Side-chain replacements in a nanobody against molybdenum cofactor guanylyltransferase

The target, molybdenum cofactor guanylyltransferase: MPVTHASFPCSVLLLCGGRGQRMGGRDKGLLEWRGRPLIAWLHEQVRPLSDDLILSCNRNHERYAHYADQLVTDEDQDFQGPLAGIRAGMAVAHHEQMLVLPCDAPLVDRQLLEALLAHAGARPVVVRQGDYWQPLFCLLPTALKADLEQLWQAGERSPQRWFSRLAPVAVECPIDDPRLANLNTPEMLAAASLSADARES

The starting nanobody: ELQLVESGGGLVQAGGSLTVSCAASGFTIRNLLMGWSRQAPGKERELVAAIIGDGITDYADTVKGRFTISRDNAKNTLYLQMNSLKPEDTAMYYCAKLRGGEGYEPSYWGQGTQVTVSG

Here is the predicted structure of the unmutated complex.
């Protein structure tokens, strides 16, 4: 008997590339926090939601490969930000919805992910904090692949500008929601450790 | 209909070589985390080799330097070249689509192909 392969609600794209790698900076998804790389914490939250975890990275492929069901690269030397990674993920996603997250946001929890998934439909679902959209925390219908490709060929490189044309659905989060923090300095890592200890107690 | 079909198993003398292959249908294996696991009689199934993306590989310590995993994206086929075979390599060999993360757990696998190493 055929086994259905649509039991999971989405593919997941983790964006693991960045300009800092090209500037000699450390790979932010691989920074250690509480004994594990940042991406490991995020992976733990998304693993149960999908059978299609896609990582987009341009460096440290062997380290990132450990966390991936699919591994894609942006081969363009002039990497122009996260829309390139989103485009690469859209091309290979197996489900009709693709959850997008940056790999250096280890405080994302299941409740936030479920809030995004609850609005799955024909429009992008995007986190909003006050007046600020967070375009790298979103759920995208993969039916939008052709629209994205058209804009990409016309020179568009901003996820925010792309979403703004599509009447995105907001998932509202507090302006200082710690779940949306990118932990990329020693001060932020130390503060996040204190917050994580309080949540466990 | 998703299928993984292994072939190329058989009997081989210790020190010999053998290539097993796995034809995938119903999905494309390019970019995917794929692997070979084996199960010897009375033993638990163990992952021996994995491949992902543009040819990033990982091997169990017991087969490093002797086994090579590869794939042909045009034929949608995964291979395991096994050299310097030992009687301990006798097992049913399974092609698998794997999940990333701890242990590389299989999410889908074929029926397997038997490799028997004599001597």
């Amino acid at each position: 008997m055929p086994v259905t392969h649509a039991s999971f609600p989405c593919s997941v794209l983790l964006l693991c590339g960045g300009r800092g790698q090209r500037m000699g900076g450390r790979d932010k998804g691989l920074l250690e926090w509480r004994g594990r790389p940042l991406i490991a914490w995020l992976h733990e939250q998304v693993r149960p939601l999908s059978d299609d975890l896609i990582l987009s990275c341009n460096r440290n492929h062997e380290r990132y490969a450990h966390y991936a069901d699919q591994l894609v690269t942006d081969e363009d030397q002039d990497f122009q930000g996260p829309l390139a990674g989103i485009r690469a993920g859209m091309a290979v996603a197996h489900h009709e919805q693709m959850l997008v997250l940056p790999c250096d946001a280890p405080l994302v929890d299941r409740q936030l992910l479920e809030a995004l998934l609850a609005h799955a439909g024909a429009r992008p679902v995007v986190v909003r904090q006050g007046d600020y959209w967070q375009p790298l925390f979103c759920l995208l219908p993969t039916a939008l692949k052709a629209d994205l490709e058209q804009l990409w060929q016309a020179g568009e490189r901003s996820p925010q500008r792309w979403f703004s044309r599509l009447a995105p659905v907001a998932v509202e989060c507090p302006i200082d929601d710690p779940r949306l923090a990118n932990l990329n300095t020693p001060e932020m890592l130390a503060a996040a450790s204190l917050s994580a200890d309080a949540r466990e107690s | 209909e998703l299928q993984l079909v292994e072939s190329g198993g058989g009997l081989v003398q210790a020190g010999g070589s053998l290539t097993v292959s796995c034809a995938a249908s119903g999905f494309t294996i390019r970019n995917l985390l794929m692997g070979w696991s084996r199960q010897a009689p009375g033993k638990e199934r163990e992952l021996v080799a994995a491949i992902i993306g543009d040819g990033i590989t990982d091997y169990a310590d017991t087969v490093k330097g002797r086994f090579t995993i590869s794939r042909d994206n045009a034929k949608n086929t995964l291979y395991l070249q096994m050299n310097s075979l030992k009687p301990e390599d006798t097992a049913m060999y399974y092609c698998a689509k794997l999940r990333g993360g701890e242990g590389y757990e299989p999410s889908y696998w074929g029926q397997g192909t038997q490799v028997t190493v004599s001597g």

The site centres on target residues His61 to Val72, running from a helix through a loop into a strand, with His43, Arg47, Asp51, Asp52 and the N-terminus nearby. In the nanobody's CDR1, Asn31 and Leu33 form backbone hydrogen bonds with target Leu71 and Asp69. CDR2 rests against the helix and strand, and CDR3 reaches target Arg47.

All structures and effects on binding here come from computation, not experiment. Numbering is sequential along each chain and follows no antibody scheme. Each candidate is made from, and compared with, the parent sequence, meaning the best nanobody so far.

The first candidate has serine in place of Gly100 in CDR3, and its predicted grip neither tightens nor loosens appreciably. Serine keeps glycine's backbone hydrogen bonds to target Arg47 and Asp69, adding side-chain bonds to both, to His43 and to the Ala68 backbone. Binder Gly101, however, loses its backbone bond to target His66, which may offset the gain. The parent keeps glycine.

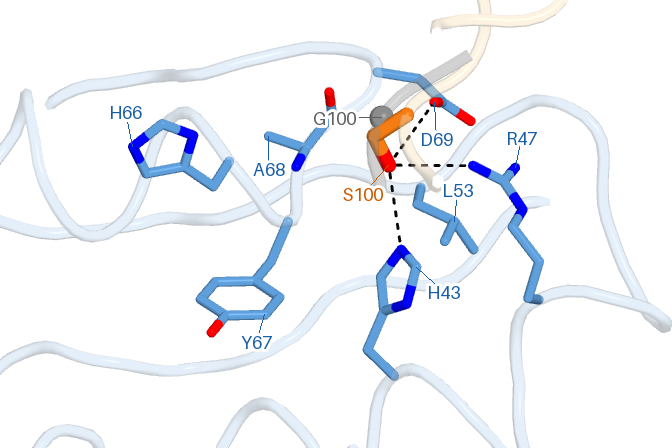
Serine (orange, the new residue) replaces Gly100 (gray, the old) near target His43, Arg47 and Asp69 (blue). Throughout, dashed lines are the polar contacts of just the one model drawn; the text goes by what most predictions agree on, which may be fewer bonds.

With tyrosine in place of Gly100, the nanobody should bind far less avidly than the parent. Glycine's backbone bonds give way to a complex that cannot be modelled reliably. A large ring probably cannot fit so close to target Arg47 and Asp69, and the replacement is dropped.

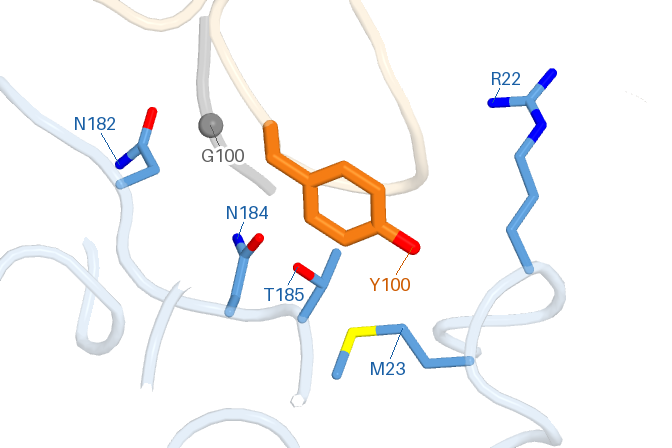
Tyrosine in place of Gly100, with the old binder overlaid on the new pose, near target Arg22, Met23 and Asn184.

Methionine in place of Asn31 and leucine in place of Gly100, evaluated together, hurt predicted binding severely. Asn31 had bonded to target Leu71 and rested on Val72, but the new contacts are uncertain. Crowding at position 100 is plausible, though neither replacement is isolated. Both are discarded.

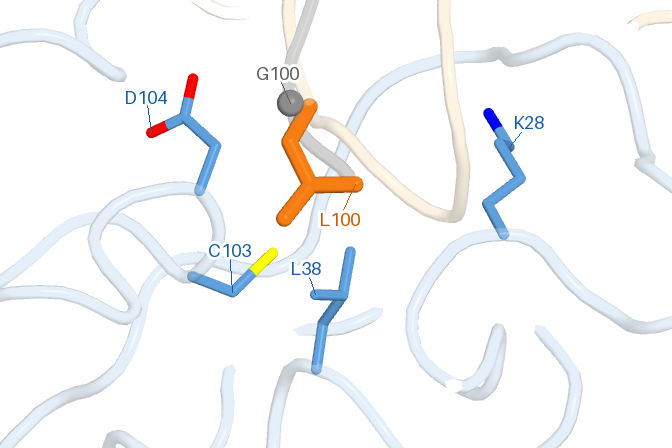
Leucine in place of Gly100, with the old binder overlaid on the new pose, near target Lys28, Leu38 and Asp104.

With arginine in place of Leu32 in CDR1, the modelled grip tightens. Leucine simply lay against target Gln70, whereas arginine keeps that contact and forms a salt bridge with Asp52. Its long stem seems to do leucine's job while its positive tip reaches an acidic partner. This candidate becomes the parent sequence.

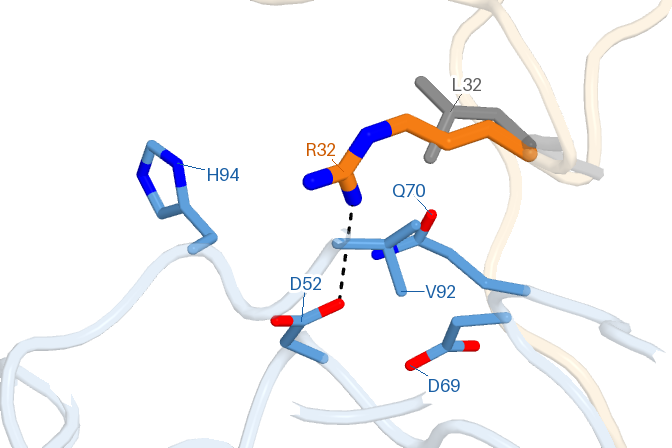
Arginine in place of Leu32, near target Asp52 and Gln70.

The candidate with valine in place of Ile52 and aspartate in place of Ser107 should bind more avidly than its parent. In CDR2, isoleucine touched target Ala68, Gln70 and Leu71, while the smaller valine sits against Ala65 in the helix. In CDR3, serine grazed target Thr4, and aspartate grazes Pro2, Val3 and Asp51. These contacts offer no clear explanation, and neither replacement can be credited alone. Both are carried forward.

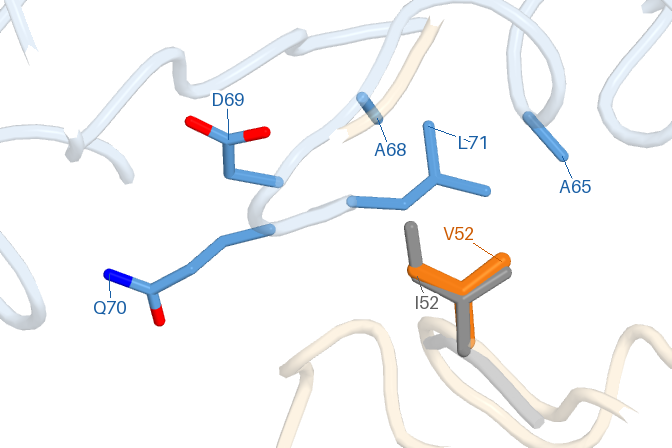
Valine in place of Ile52, near target Ala65, Ala68 and Leu71.

Alanine in place of Arg99 in CDR3 greatly hurts computed binding. Arginine lies against target Arg47 despite their shared positive charge, and with alanine no dependable binding arrangement emerges. The long side chain's packing may be worth more than the repulsion costs. Arg99 stays.

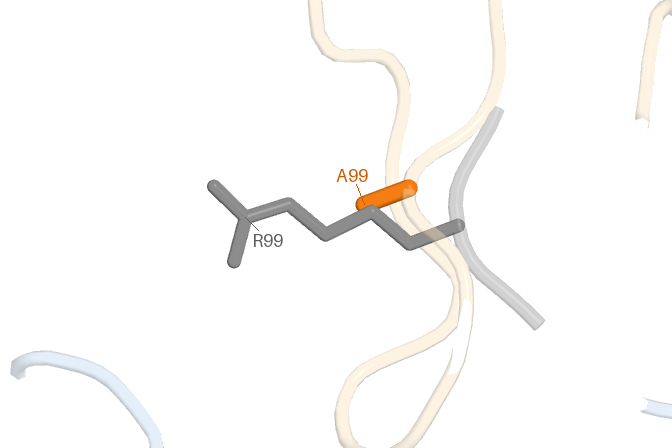
Alanine in place of Arg99, with the old binder overlaid on the new pose and no target residue close enough to draw.

Serine in place of Gly100 is tried again on the current parent, and the predicted grip tightens. Glycine's backbone bonds persist, and the small hydroxyl group bonds to target His43, Arg47, Asp69 and the Tyr67 backbone. Binder Gly101 again loses its bond to target His66. The contacts closely resemble the earlier serine's and do not explain the different result, but the parent has since changed, suggesting that a replacement's value depends on its background. Ser100 joins the parent sequence.

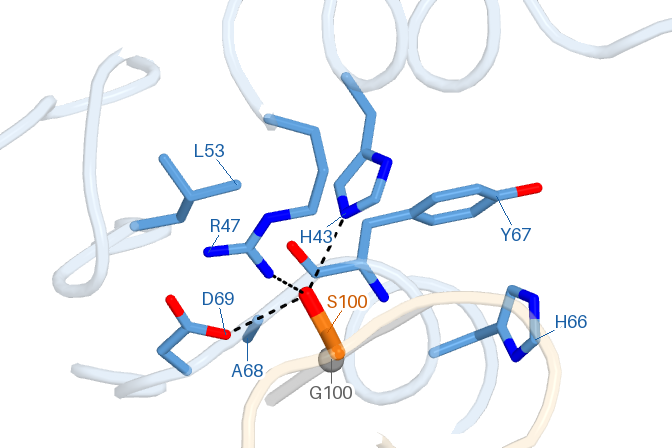
Serine in place of Gly100, near target His43, Arg47, Tyr67 and Asp69.

A mutant with serine in place of Arg99 and arginine in place of Ser100 should bind far less avidly. The swap removes arginine's packing against target Arg47, Asp51 and Asp69 along with serine's hydrogen-bond network, and the nanobody's placement becomes uncertain. Composition is unchanged, so the position of each side chain appears to matter. The parent stands.

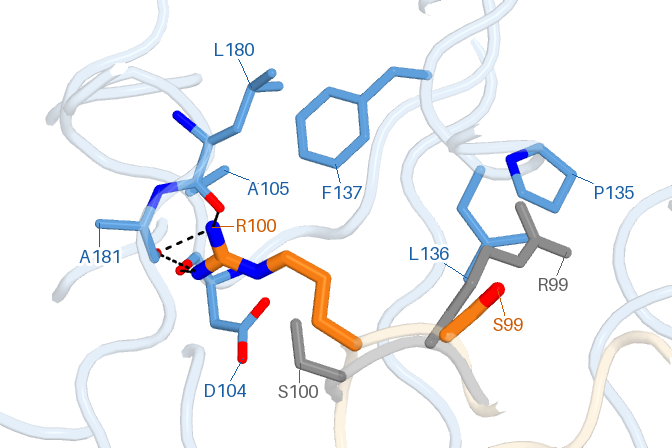
Serine in place of Arg99 and arginine in place of Ser100, with the old binder overlaid on the new pose, near target Asp104 and Phe137.

Leucine in place of Arg99 sharply hurts predicted binding. No trustworthy complex remains to compare with arginine's three contacts. Hydrophobic bulk seems a poor substitute in this charged patch, and leucine is set aside.

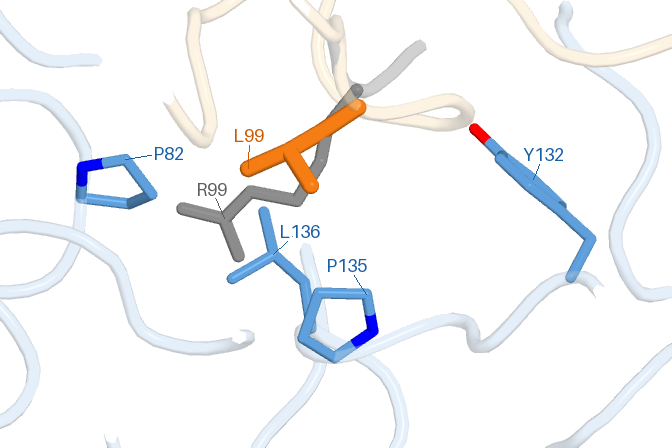
Leucine in place of Arg99, with the old binder overlaid on the new pose, near target Pro82, Tyr132 and Pro135.

With lysine in place of Asp58 in CDR2, the modelled grip stays about the same. Aspartate had no consistent partner, and lysine only brushes target His66, so charge probably matters little here. Elsewhere, binder Gly101 regains its bond to His66, while Tyr108 and Trp109 lose contact with target Pro2 and Val3. Asp58 is retained.

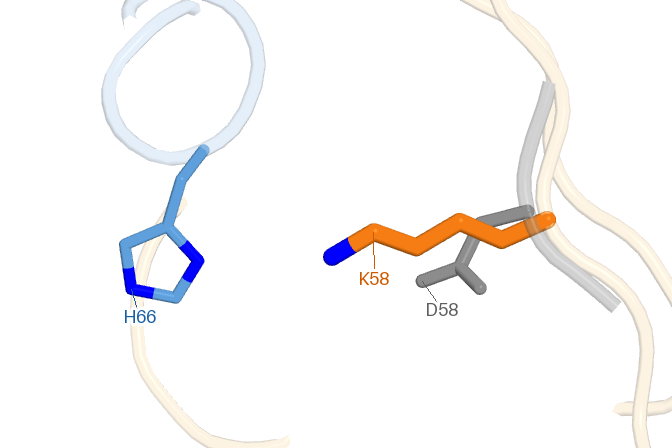
Lysine in place of Asp58, near target His66.

The mutant with phenylalanine in place of Asp107 should bind less avidly than the parent. In this parent, aspartate has a backbone hydrogen bond with target Val3, although it sits near the like-charged Asp51. Phenylalanine leans on Asp51 without that repulsion, but the bond disappears, as does the packing of binder Tyr108 and Trp109 against target Pro2 and Val3. Disturbing these N-terminal contacts may contribute to the loss. Asp107 stays.

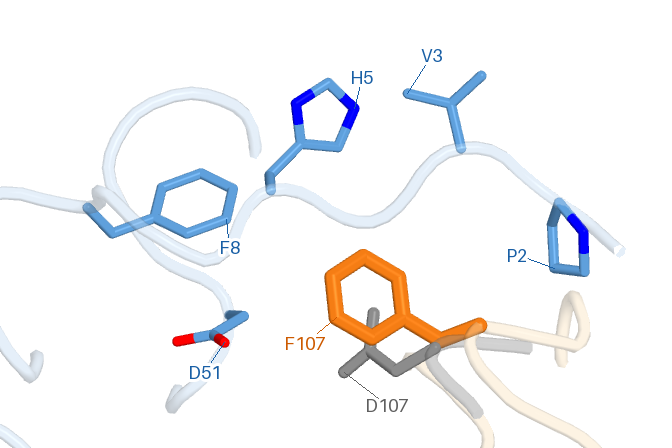
Phenylalanine in place of Asp107, near target Pro2, Val3 and Asp51.

Valine in place of Arg32, combined with alanine in place of Ser100, does great harm to computed binding. The pair removes the charge that met target Asp52 and the hydroxyl that met His43, Arg47 and Asp69, leaving no reliable model. This candidate cannot separate the two effects, and neither replacement is kept.

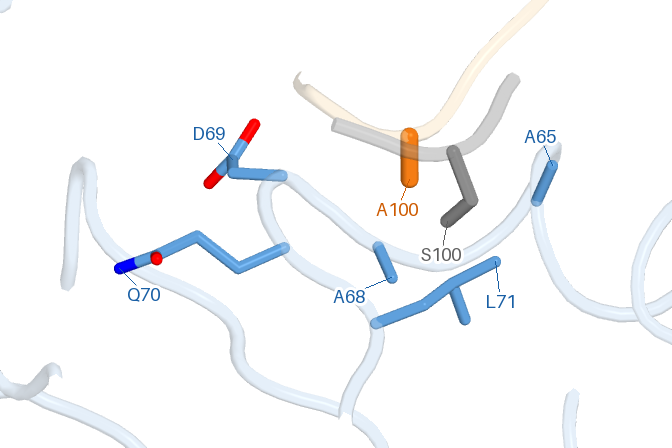
Alanine in place of Ser100, with the old binder overlaid on the new pose, near target Ala65, Asp69 and Leu71.

With glutamine in place of Arg99, the predicted grip loosens. Glutamine still lies against target Arg47 and Asp51 but loses Asp69. A fairly long polar side chain apparently does part of arginine's work, which would explain a milder loss than with alanine or leucine. Arginine, whose reach and charge may better suit the two aspartates, remains.

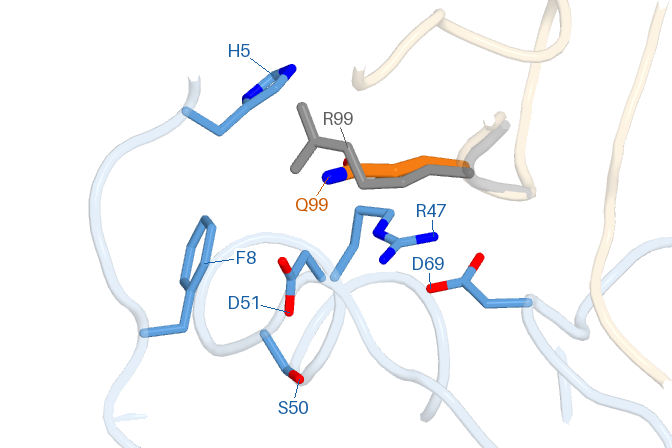
Glutamine in place of Arg99, near target Arg47, Asp51 and Asp69.

With only valine in place of Arg32, the nanobody should bind far less avidly. Valine cannot form the salt bridge to target Asp52, and its position is uncertain. Leucine also lacked that bridge yet gave a defined starting complex, so valine's short, branched shape may additionally fit poorly against target Gln70. This replacement suffices for a large loss, leaving alanine's effect at position 100 unknown. Arg32 is kept.

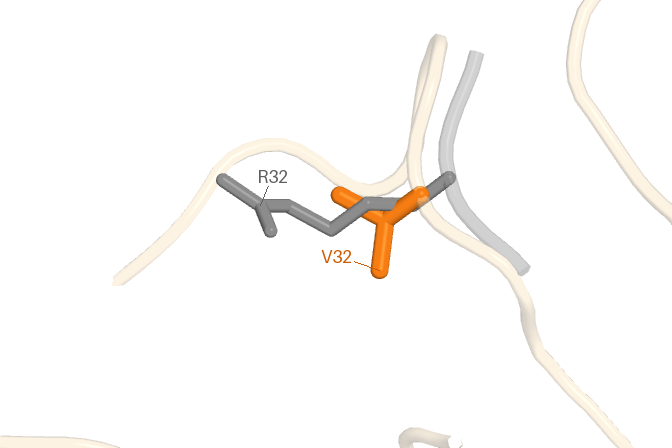
Valine in place of Arg32, with the old binder overlaid on the new pose and no target residue close enough to draw.

Alanine in place of Gly53 and serine in place of Gly101, evaluated together, badly hurt predicted binding. Gly53 only skimmed target Leu71, and Gly101 skimmed His43 and His66, yet the candidate cannot be placed with confidence. Such light contacts do not explain the loss, though either glycine might permit a loop shape that a side chain disrupts. Both glycines stay.

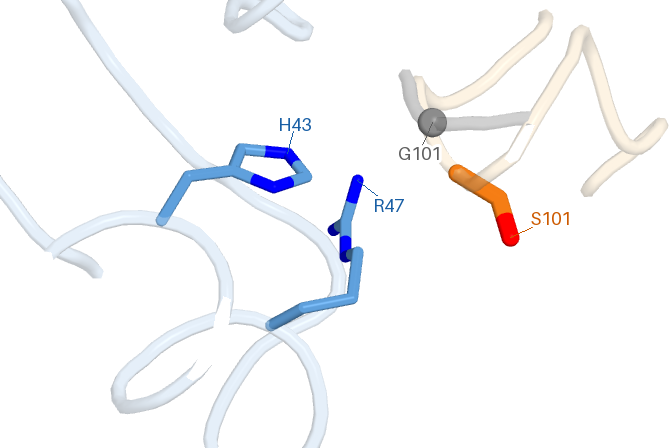
Serine in place of Gly101, near target His43 and Arg47.

The best design overall carries Arg32, Val52, Ser100 and Asp107. It is predicted to bind far better than the starting nanobody, with moderate confidence in the modelled interface.

Its sequence: ELQLVESGGGLVQAGGSLTVSCAASGFTIRNRLMGWSRQAPGKERELVAAIVGDGITDYADTVKGRFTISRDNAKNTLYLQMNSLKPEDTAMYYCAKLRSGEGYEPDYWGQGTQVTVSG

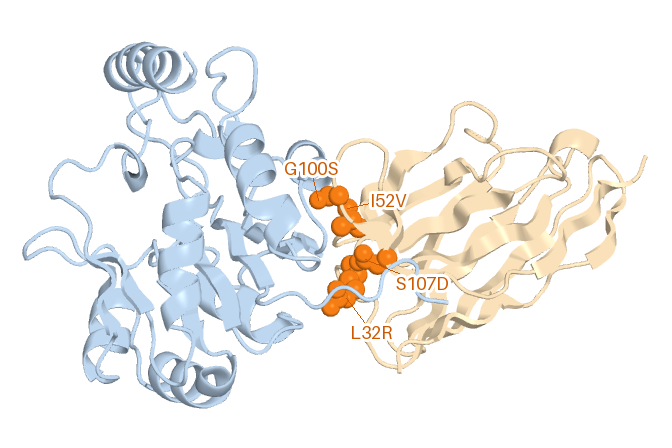
The whole final complex, with the target pale blue, the binder pale orange and side chains that differ from the start as orange spheres.

Against this target, the predictions favor a binder that keeps the backbone bonds from positions 31 and 33 to target Leu71 and Asp69, with a long, positive side chain at 32 reaching target Asp52. In CDR3 they favor arginine at 99 and a small hydrogen-bonding serine at 100, beside target His43, Arg47 and Asp69. Val52 and Ile56 supply aliphatic packing against the target helix, and binder residues 107 to 109 hold the target's N-terminus, though the gain from Val52 and Asp107 is shown only as a pair. The predictions argue against bulk at 100, valine at 32, phenylalanine at 107, shorter uncharged residues at 99, and replacing Gly53 and Gly101 together.